Designing a minibinder against an archaeal transglutaminase-like protein

The target is a transglutaminase-like domain-containing protein from a Candidatus Bathyarchaeota archaeon.

Target sequence: MTASSCSQEAIEMYRRISERLTDVSMLGRLKEFFKSRPTLSQLLEWVHDRVQFNKGDILRHNDPFEILAYGQGKCREFSVLFTALCLANSYRARLVLDMSDHVWTEIWNAEQNRWVHVDPSEKRINDPEMYERDWNKNLTEVYAFENGKLEDVTERYKRREQNISRKSLEWSRRS

Starting binder sequence: MIKYKFTEISPGEYEASMEVNGIEVSVDLKKNKDTKGFTEKQIENILLIKLIEKFYEEKKRRKR

The predicted pose of the binder on its target:
Amino acid sequence: MTASSCSQEAIEMYRRISERLTDVSMLGRLKEFFKSRPTLSQLLEWVHDRVQFNKGDILRHNDPFEILAYGQGKCREFSVLFTALCLANSYRARLVLDMSDHVWTEIWNAEQNRWVHVDPSEKRINDPEMYERDWNKNLTEVYAFENGKLEDVTERYKRREQNISRKSLEWSRRS
Amino acid sequence: MIKYKFTEISPGEYEASMEVNGIEVSVDLKKNKDTKGFTEKQIENILLIKLIEKFYEEKKRRKR
């Protein structure tokens, strides 16, 4: 078994989750939690009011109603539930998987004709550089999933030459 | 966000209800071994899910 086989399992899992998020019956039920279309900030607050982030050893769930009922999760659960709620409320939304173990959401901004980054568990909107800047990640494989369709979005989340230059300068000053 | 009532009607027994557009629904839950240790927030989430399911099905019934 190679490392690529494990990567394919993760990709297939999120592909299947993204397909299940298009279930009209499920989305219709999720929509009933709201009287009118909520903003993204309102949805983020709603999710955090009902689901507690838990770093510990917890049961993991991929279904929005199971996530809500259990009321605990990690980045996956927050992102799956948030993305489902967005879709239920007429946003075009998709899941994003960083193969180095993080998950978030992208929302389509039709006015600007672009995907907008949203991190549901960190409650951050439109800060795609946060992972390399604040978490010191070196992102190499980042994929977006929309109804089973995969897109490589790695370049969207990379910091530019500026980040590398700062690390080089800092090292030079200390050596 | 919908408005609903959530009440502990006796120790370990909870009820939720709502009325929207003339449709009135209520659900309940009595804690058992499977929900032992659940927080009140977790119980409320479960009842909210049950409430929404009942409301959704009643809306469909009235449209038929």
């Amino acid at each position: 078994m190679t490392a690529s086989s494990c990567s394919q399992e993760a990709i297939e899992m999120y592909r299947r989750i993204s397909e299940r998020l298009t279930d009209v019956s499920m989305l219709g039920r999720l929509k009933e939690f709201f009287k009118s279309r909520p903003t993204l900030s309102q949805l983020l607050e709603w999710v955090h009011d009902r689901v507690q982030f838990n770093k510990g050893d917890i049961l993991r769930h991929n279904d929005p109603f199971e996530i809500l009922a259990y009321g605990q999760g990690k980045c996956r659960e927050f992102s799956v539930l948030f993305t489902a709620l967005c879709l239920a409320n007429s946003y075009r939304a998709r899941l994003v998987l960083d193969m180095s173990d993080h998950v978030w959401t992208e929302i389509w901004n039709a006015e600007q004709n672009r995907w907008v980054h949203v991190d549901p568990s960190e409650k951050r909107i439109n800060d795609p550089e946060m992972y390399e800047r604040d978490w010191n990640k070196n992102l190499t494989e980042v994929y977006a999933f929309e109804n089973g369709k995969l897109e490589d979005v790695t370049e969207r989340y990379k910091r530019r030459e500026q980040n590398i230059s700062r690390k080089s300068l800092e090292w030079s000053r200390r050596s | 966000m919908i408005k609903y009532k959530f009440t502990e009607i006796s120790p370990g027994e909870y009820e939720a209800s709502m009325e929207v557009n003339g449709i009135e629904v209520s659900v309940d839950l009595k804690k058992n071994k499977d929900t032992k240790g659940f927080t009140e927030k977790q119980i409320e989430n479960i009842l909210l899910i049950k409430l929404i399911e009942k409301f959704y099905e009643e809306k469909k019934r009235r449209k038929r």

Every structure and effect on binding described here is a computed estimate, and none has been measured.

What does M1A/I49M/E53K do to the starting binder? Its loop residue M1 rests on target W46, while in its helix I49 lies against target F65, L68 and A69, and E53 forms a salt bridge with target R29.

Prediction: Binding is much weaker, and the candidate cannot be placed reliably on the target. A lysine facing arginine may be repulsive, but any of the three replacements could contribute.

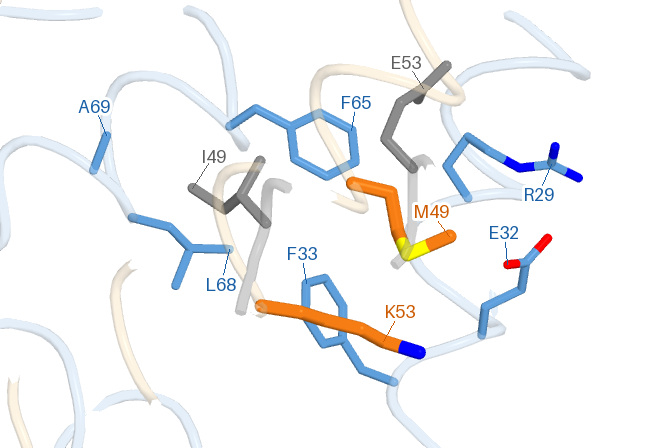
I49M and E53K near target R29, F65, L68 and A69, with old side chains gray, new ones orange and target residues blue. Throughout, dashed lines are the polar contacts of just the one model drawn; some don't hold up in repeat predictions, and the text doesn't count them.

How does I52L fare? The binder's helical I52 sits against target E32 and F33.

Prediction: It ranks far worse than the incumbent, with no dependable binding mode. Leucine is the same size but branches farther from the backbone, so shape may matter here as well as hydrophobicity.

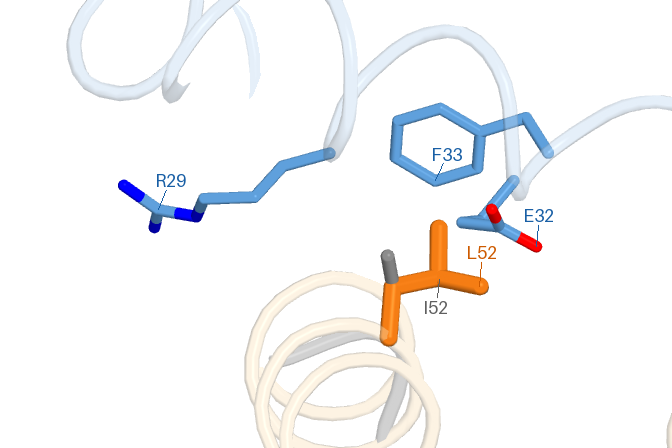
I52L beside target R29, E32 and F33.

What follows from K41R, at a binder helix position where lysine only grazes target D49?

Prediction: The candidate scores far below the incumbent. R41 leans on target R50, and binder I2 gains contact with target K35. Bringing two arginines together could be costly, though the contacts do not explain so large a drop.

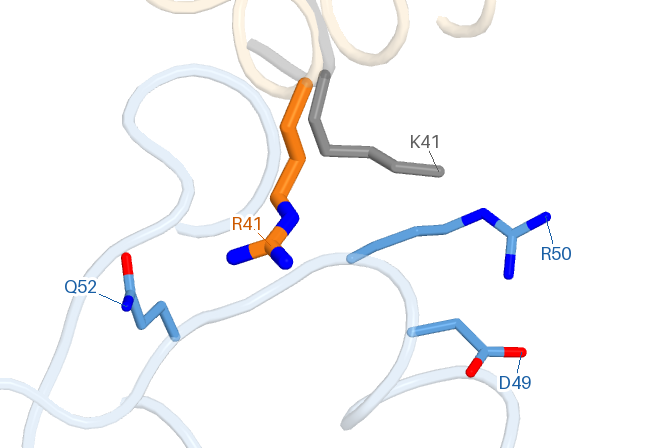
K41R with target D49, R50 and Q52.

The binder's helical E57 makes a salt bridge with target R29. What happens with E57K?

Prediction: Computed binding is weaker. K57 finds no lasting partner, probably because a positive side chain cannot take over an acid's pairing with arginine.

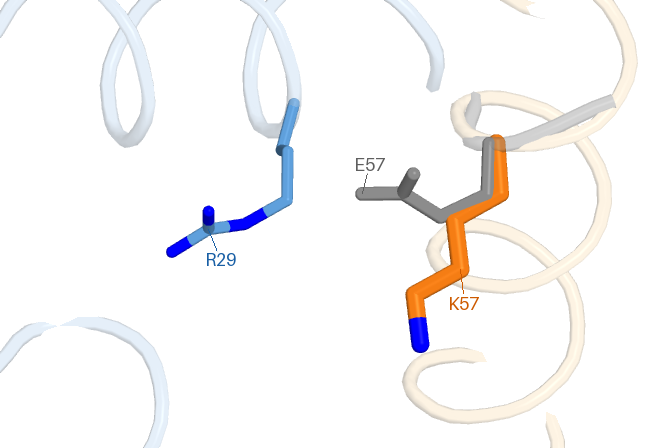
E57K and target R29.

How does M1T/I49W/I52N compare? Binder M1 touches target W46, I49 covers target F65, L68 and A69, and I52 meets target E32 and F33.

Prediction: It underperforms badly in silico, and its position on the target is uncertain. Tryptophan may crowd the site and asparagine gives up a nonpolar surface, but their effects cannot be separated from each other or from M1T.

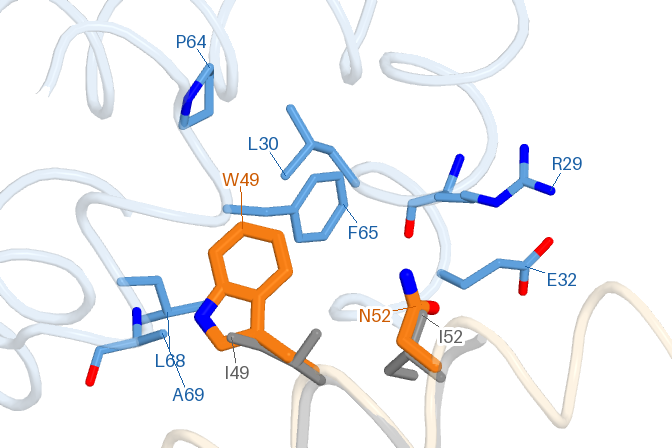
I52N and I49W, laid onto the earlier design's pose, near target E32, F65, L68 and A69.

Binder loop residue I2 rests on target F33, and their backbones share a hydrogen bond. What is the effect of I2V?

Prediction: It ranks about level with the incumbent, which stays. V2 keeps both interactions and also reaches target F34, while binder Y4 hydrogen-bonds to the F33 backbone. Valine probably suffices because it is similarly branched and the hydrogen bond needs only the main chain.

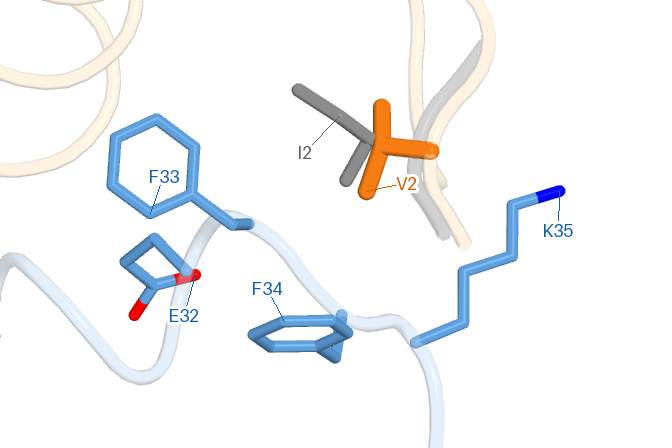
I2V alongside target F33, F34 and K35.

What about L48W, where the binder's helical leucine lies against target F33?

Prediction: Modelled binding is far weaker, and no trustworthy complex emerges. The large indole ring may not fit the space that leucine fills.

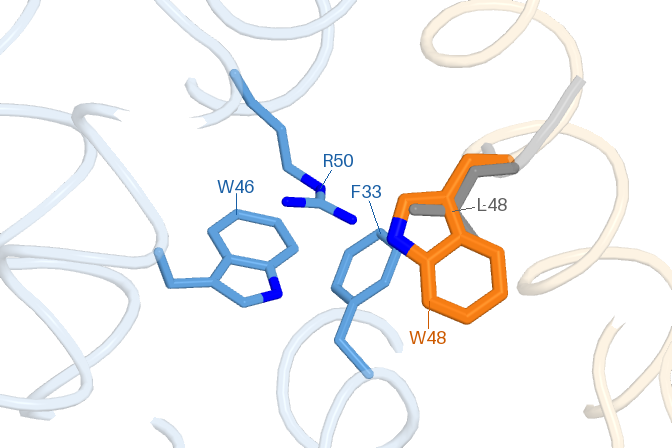
L48W, laid onto the earlier design's pose, with target F33, W46 and R50.

Where does K3Q/E57W/K59H rank? The binder's loop residue K3 has no regular partner, while in the helix E57 pairs with target R29 and K59 with target E32.

Prediction: It ranks worse. Q3 just brushes target K35, and neither W57 nor H59 stays in touch with the target. The lost salt bridges are a likely cause, although their shares are unknown.

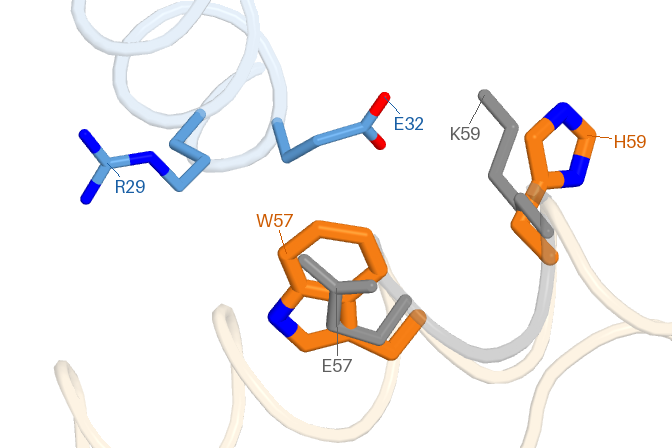
E57W and K59H with target R29 and E32.

What comes of M1L/L48V/E57D? The original binder residues contact target W46, F33 and R29, respectively.

Prediction: The candidate scores far below the incumbent and lacks a reliable placement. Each replacement preserves the general chemistry, so altered shape or shorter reach may be responsible, but none can be singled out.

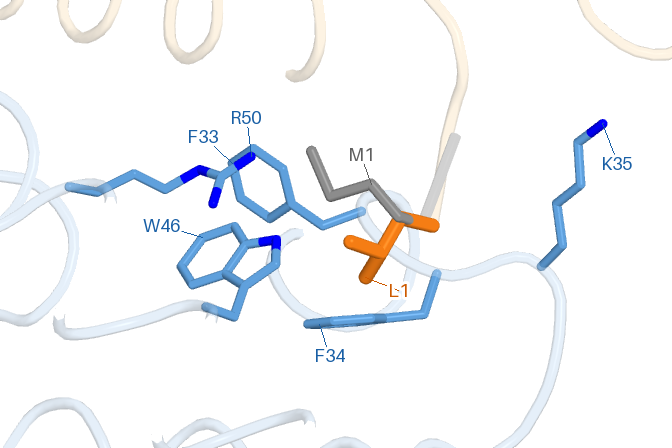
M1L near target F33, F34 and W46.

Binder loop residue Y4 lightly touches target R50. How does Y4F perform?

Prediction: It underperforms in silico. F4 has no persistent target contact. Binder I2 loses its backbone bond to target F33 and binder I46 leaves target A69, although binder K59 settles against target E32. The tyrosine hydroxyl may help position the loop and its neighbours.

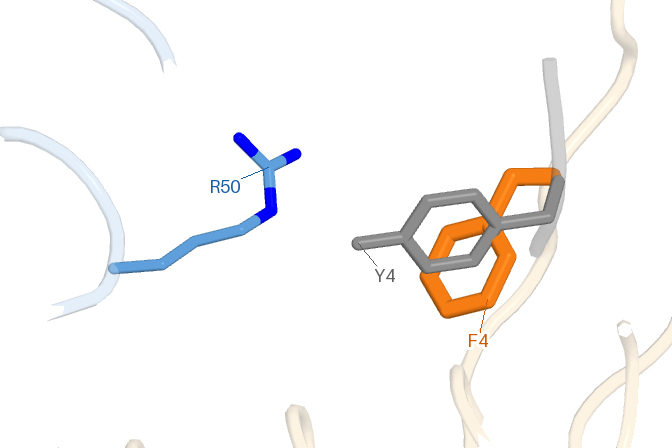
Y4F and target R50.

The binder's helical E53 both lies along target R29 and pairs with its charge. What does E53L do?

Prediction: Expected binding is weaker. L53 still rests on R29, but the salt bridge is gone, as is the one from binder E57. Nonpolar contact alone seems a poor substitute for an acid here.

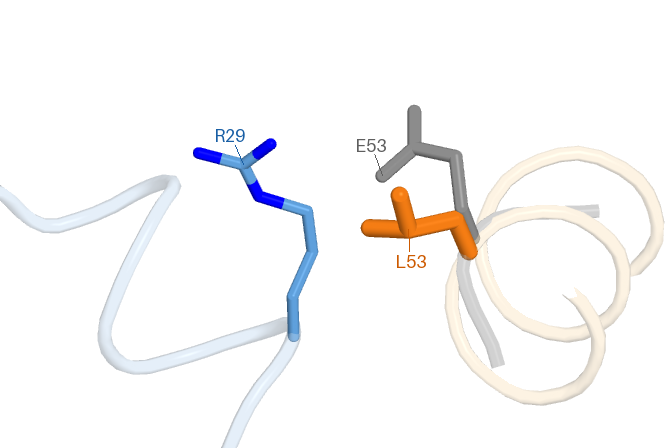
E53L against target R29.

How does K59I fare, given that the binder's helical K59 forms a salt bridge with target E32?

Prediction: It ranks far worse. I59 hardly reaches E32 and cannot complement its charge. That probably contributes, but may not explain the whole drop, since the candidate containing K59H also lost this bridge and fell less.

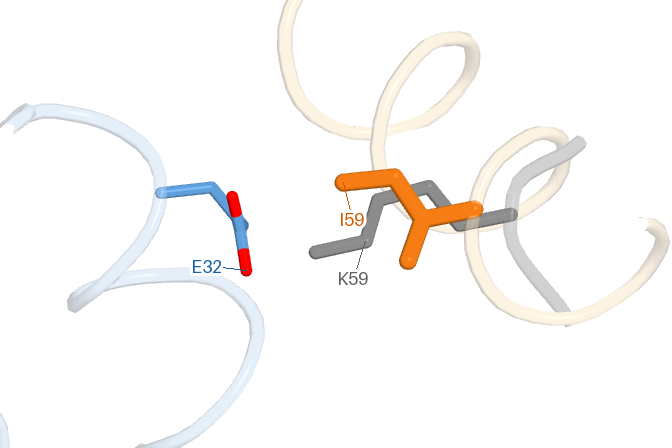
K59I and target E32.

What results from M1L/I49V/Y56F? Binder M1 meets target W46, I49 sits on target F65, L68 and A69, and the helical Y56 lies over target G28 and R29.

Prediction: The candidate scores below the incumbent. All three positions keep their partners, and L1 adds target F34. However, binder K41 comes close to the like-charged target R50, and binder E57 loses its bridge to R29. These indirect shifts may explain the decline, which cannot be assigned to one replacement.

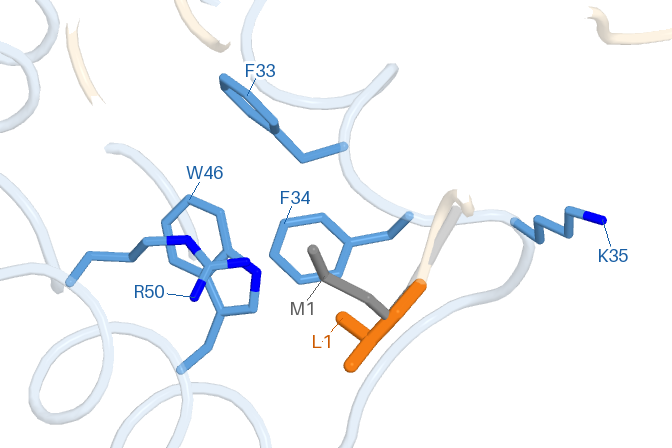
M1L with target F33, F34, W46 and R50.

The binder's helical E44 makes no consistent contact with the target. What is the effect of E44D?

Prediction: Computed binding is stronger, and this candidate becomes the incumbent. D44 forms a salt bridge with target R50, and binder N45 gains a hydrogen bond to the same residue, while binder M1 leaves target W46. The shorter acid appears to hold its charge in a better place for R50.

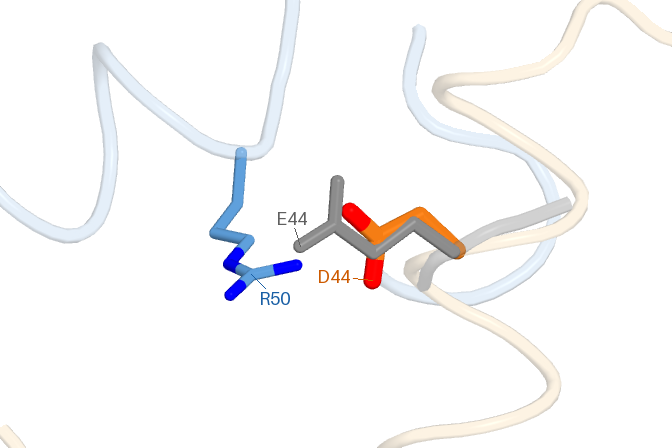
E44D and target R50.

With D44 in place, what does E53A do to a binder whose E53 pairs with target R29?

Prediction: It ranks worse. A53 only skims R29. In the binder's loop, I2 gains contact with target K35 but loses its backbone bond to F33, M1 leaves target F34, and Y4 loses a hydrogen bond to target R50. As with leucine, the missing charge is a plausible cause.

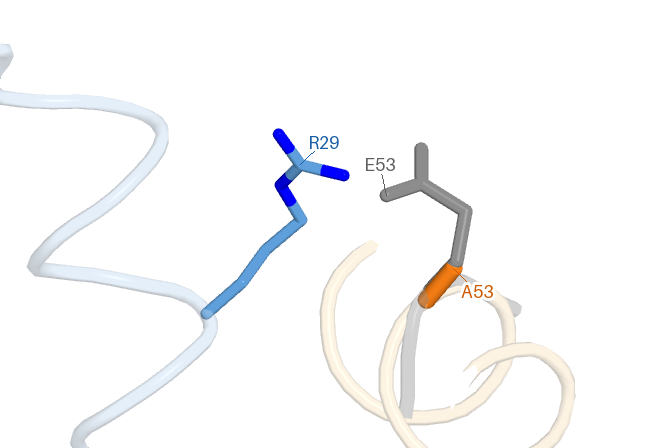
E53A and target R29.

How does I49M/Y56F/K59I compare? In the binder's helix, I49 covers target F65, L68 and A69, Y56 lies on target G28 and R29, and K59 pairs with target E32.

Prediction: It underperforms by a wide margin in silico, with no credible binding mode. K59I was very costly alone on the starting binder and might suffice, so the other two replacements cannot be judged.

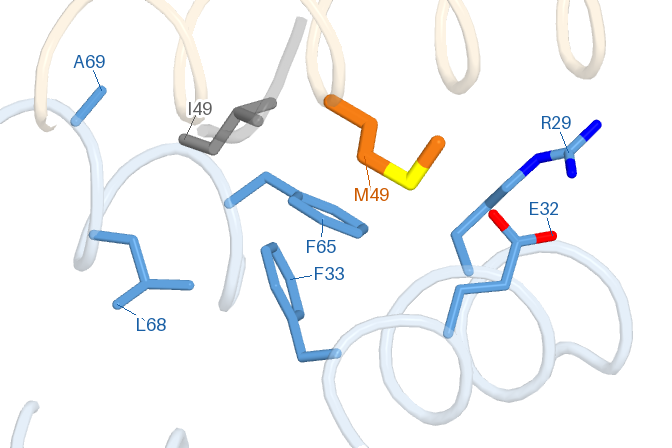
I49M among target F33, F65, L68 and A69.

What happens with I49A alone, at the binder position facing target F65, L68 and A69?

Prediction: Modelled binding is much weaker. A49 makes only glancing contact with F65 and L68, and binder M1 returns to target W46. A methyl group probably leaves this hydrophobic patch underfilled.

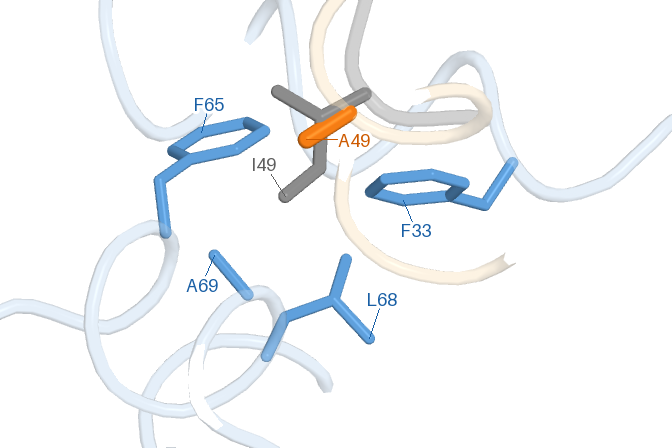
I49A with target F33, F65, L68 and A69.

Where does K3D/K41R/E53D rank? In the incumbent, loop residue K3 has no stable partner, K41 hydrogen-bonds to the backbone of target D49, and E53 pairs with target R29.

Prediction: It ranks better and becomes the incumbent. D3 forms a salt bridge with target K35, and D53 keeps the bridge to R29. R41 rests on target R50 and hydrogen-bonds to the backbones of R50 and G71, while binder M1 regains target W46. K41R alone did very poorly on the starting binder, so its surroundings seem to matter, perhaps because D44 offsets the positive charge near R50. No single replacement can be credited.

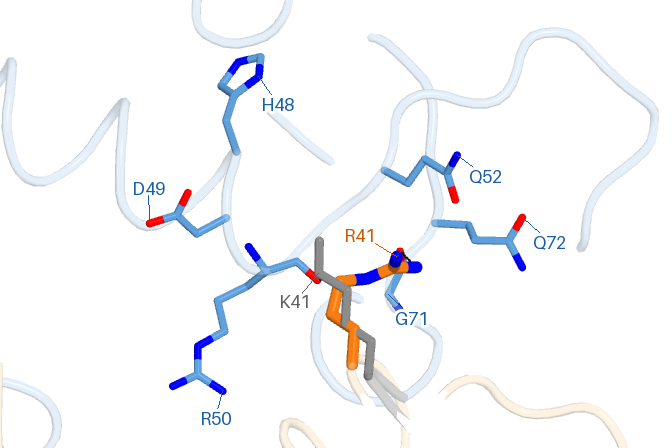
K41R with target D49, R50 and G71.

The best design overall carries K3D/K41R/E44D/E53D. It outperforms the starting binder in silico, and its interface is predicted with confidence.

Final binder sequence: MIDYKFTEISPGEYEASMEVNGIEVSVDLKKNKDTKGFTERQIDNILLIKLIDKFYEEKKRRKR

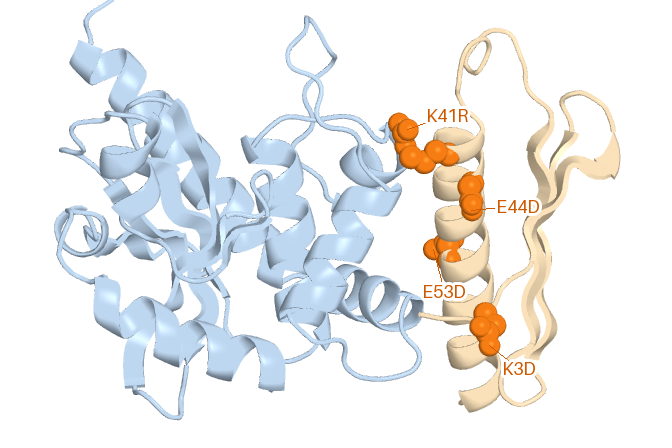
The whole final complex, with the target pale blue, the binder pale orange and side chains that differ from the start as orange spheres.

The predictions favor a closely fitted hydrophobic centre. Binder I49 covers target F65, L68 and A69, with I46 beside it, while L48 and I52 meet target F33 and Y56 lies over target G28 and R29. Binder N45 and Q42 add hydrogen bonds to the target backbone, though neither was varied. In the binder's loop, position 2 bonds to the F33 backbone and accepts isoleucine or valine, while position 4 does better with tyrosine than phenylalanine.

Around that centre, the predictions favor complementary charges: acids at binder positions 53 and 57 for target R29, lysine at 59 for target E32, and aspartate at 44 for target R50. Aspartate at 3, facing target K35, and arginine at 41 are supported only as part of the final combination. The changes to avoid are removing or reversing the charges that face R29 and E32, shrinking position 49 to alanine, enlarging 48 to tryptophan, and exchanging isoleucine for leucine at 52.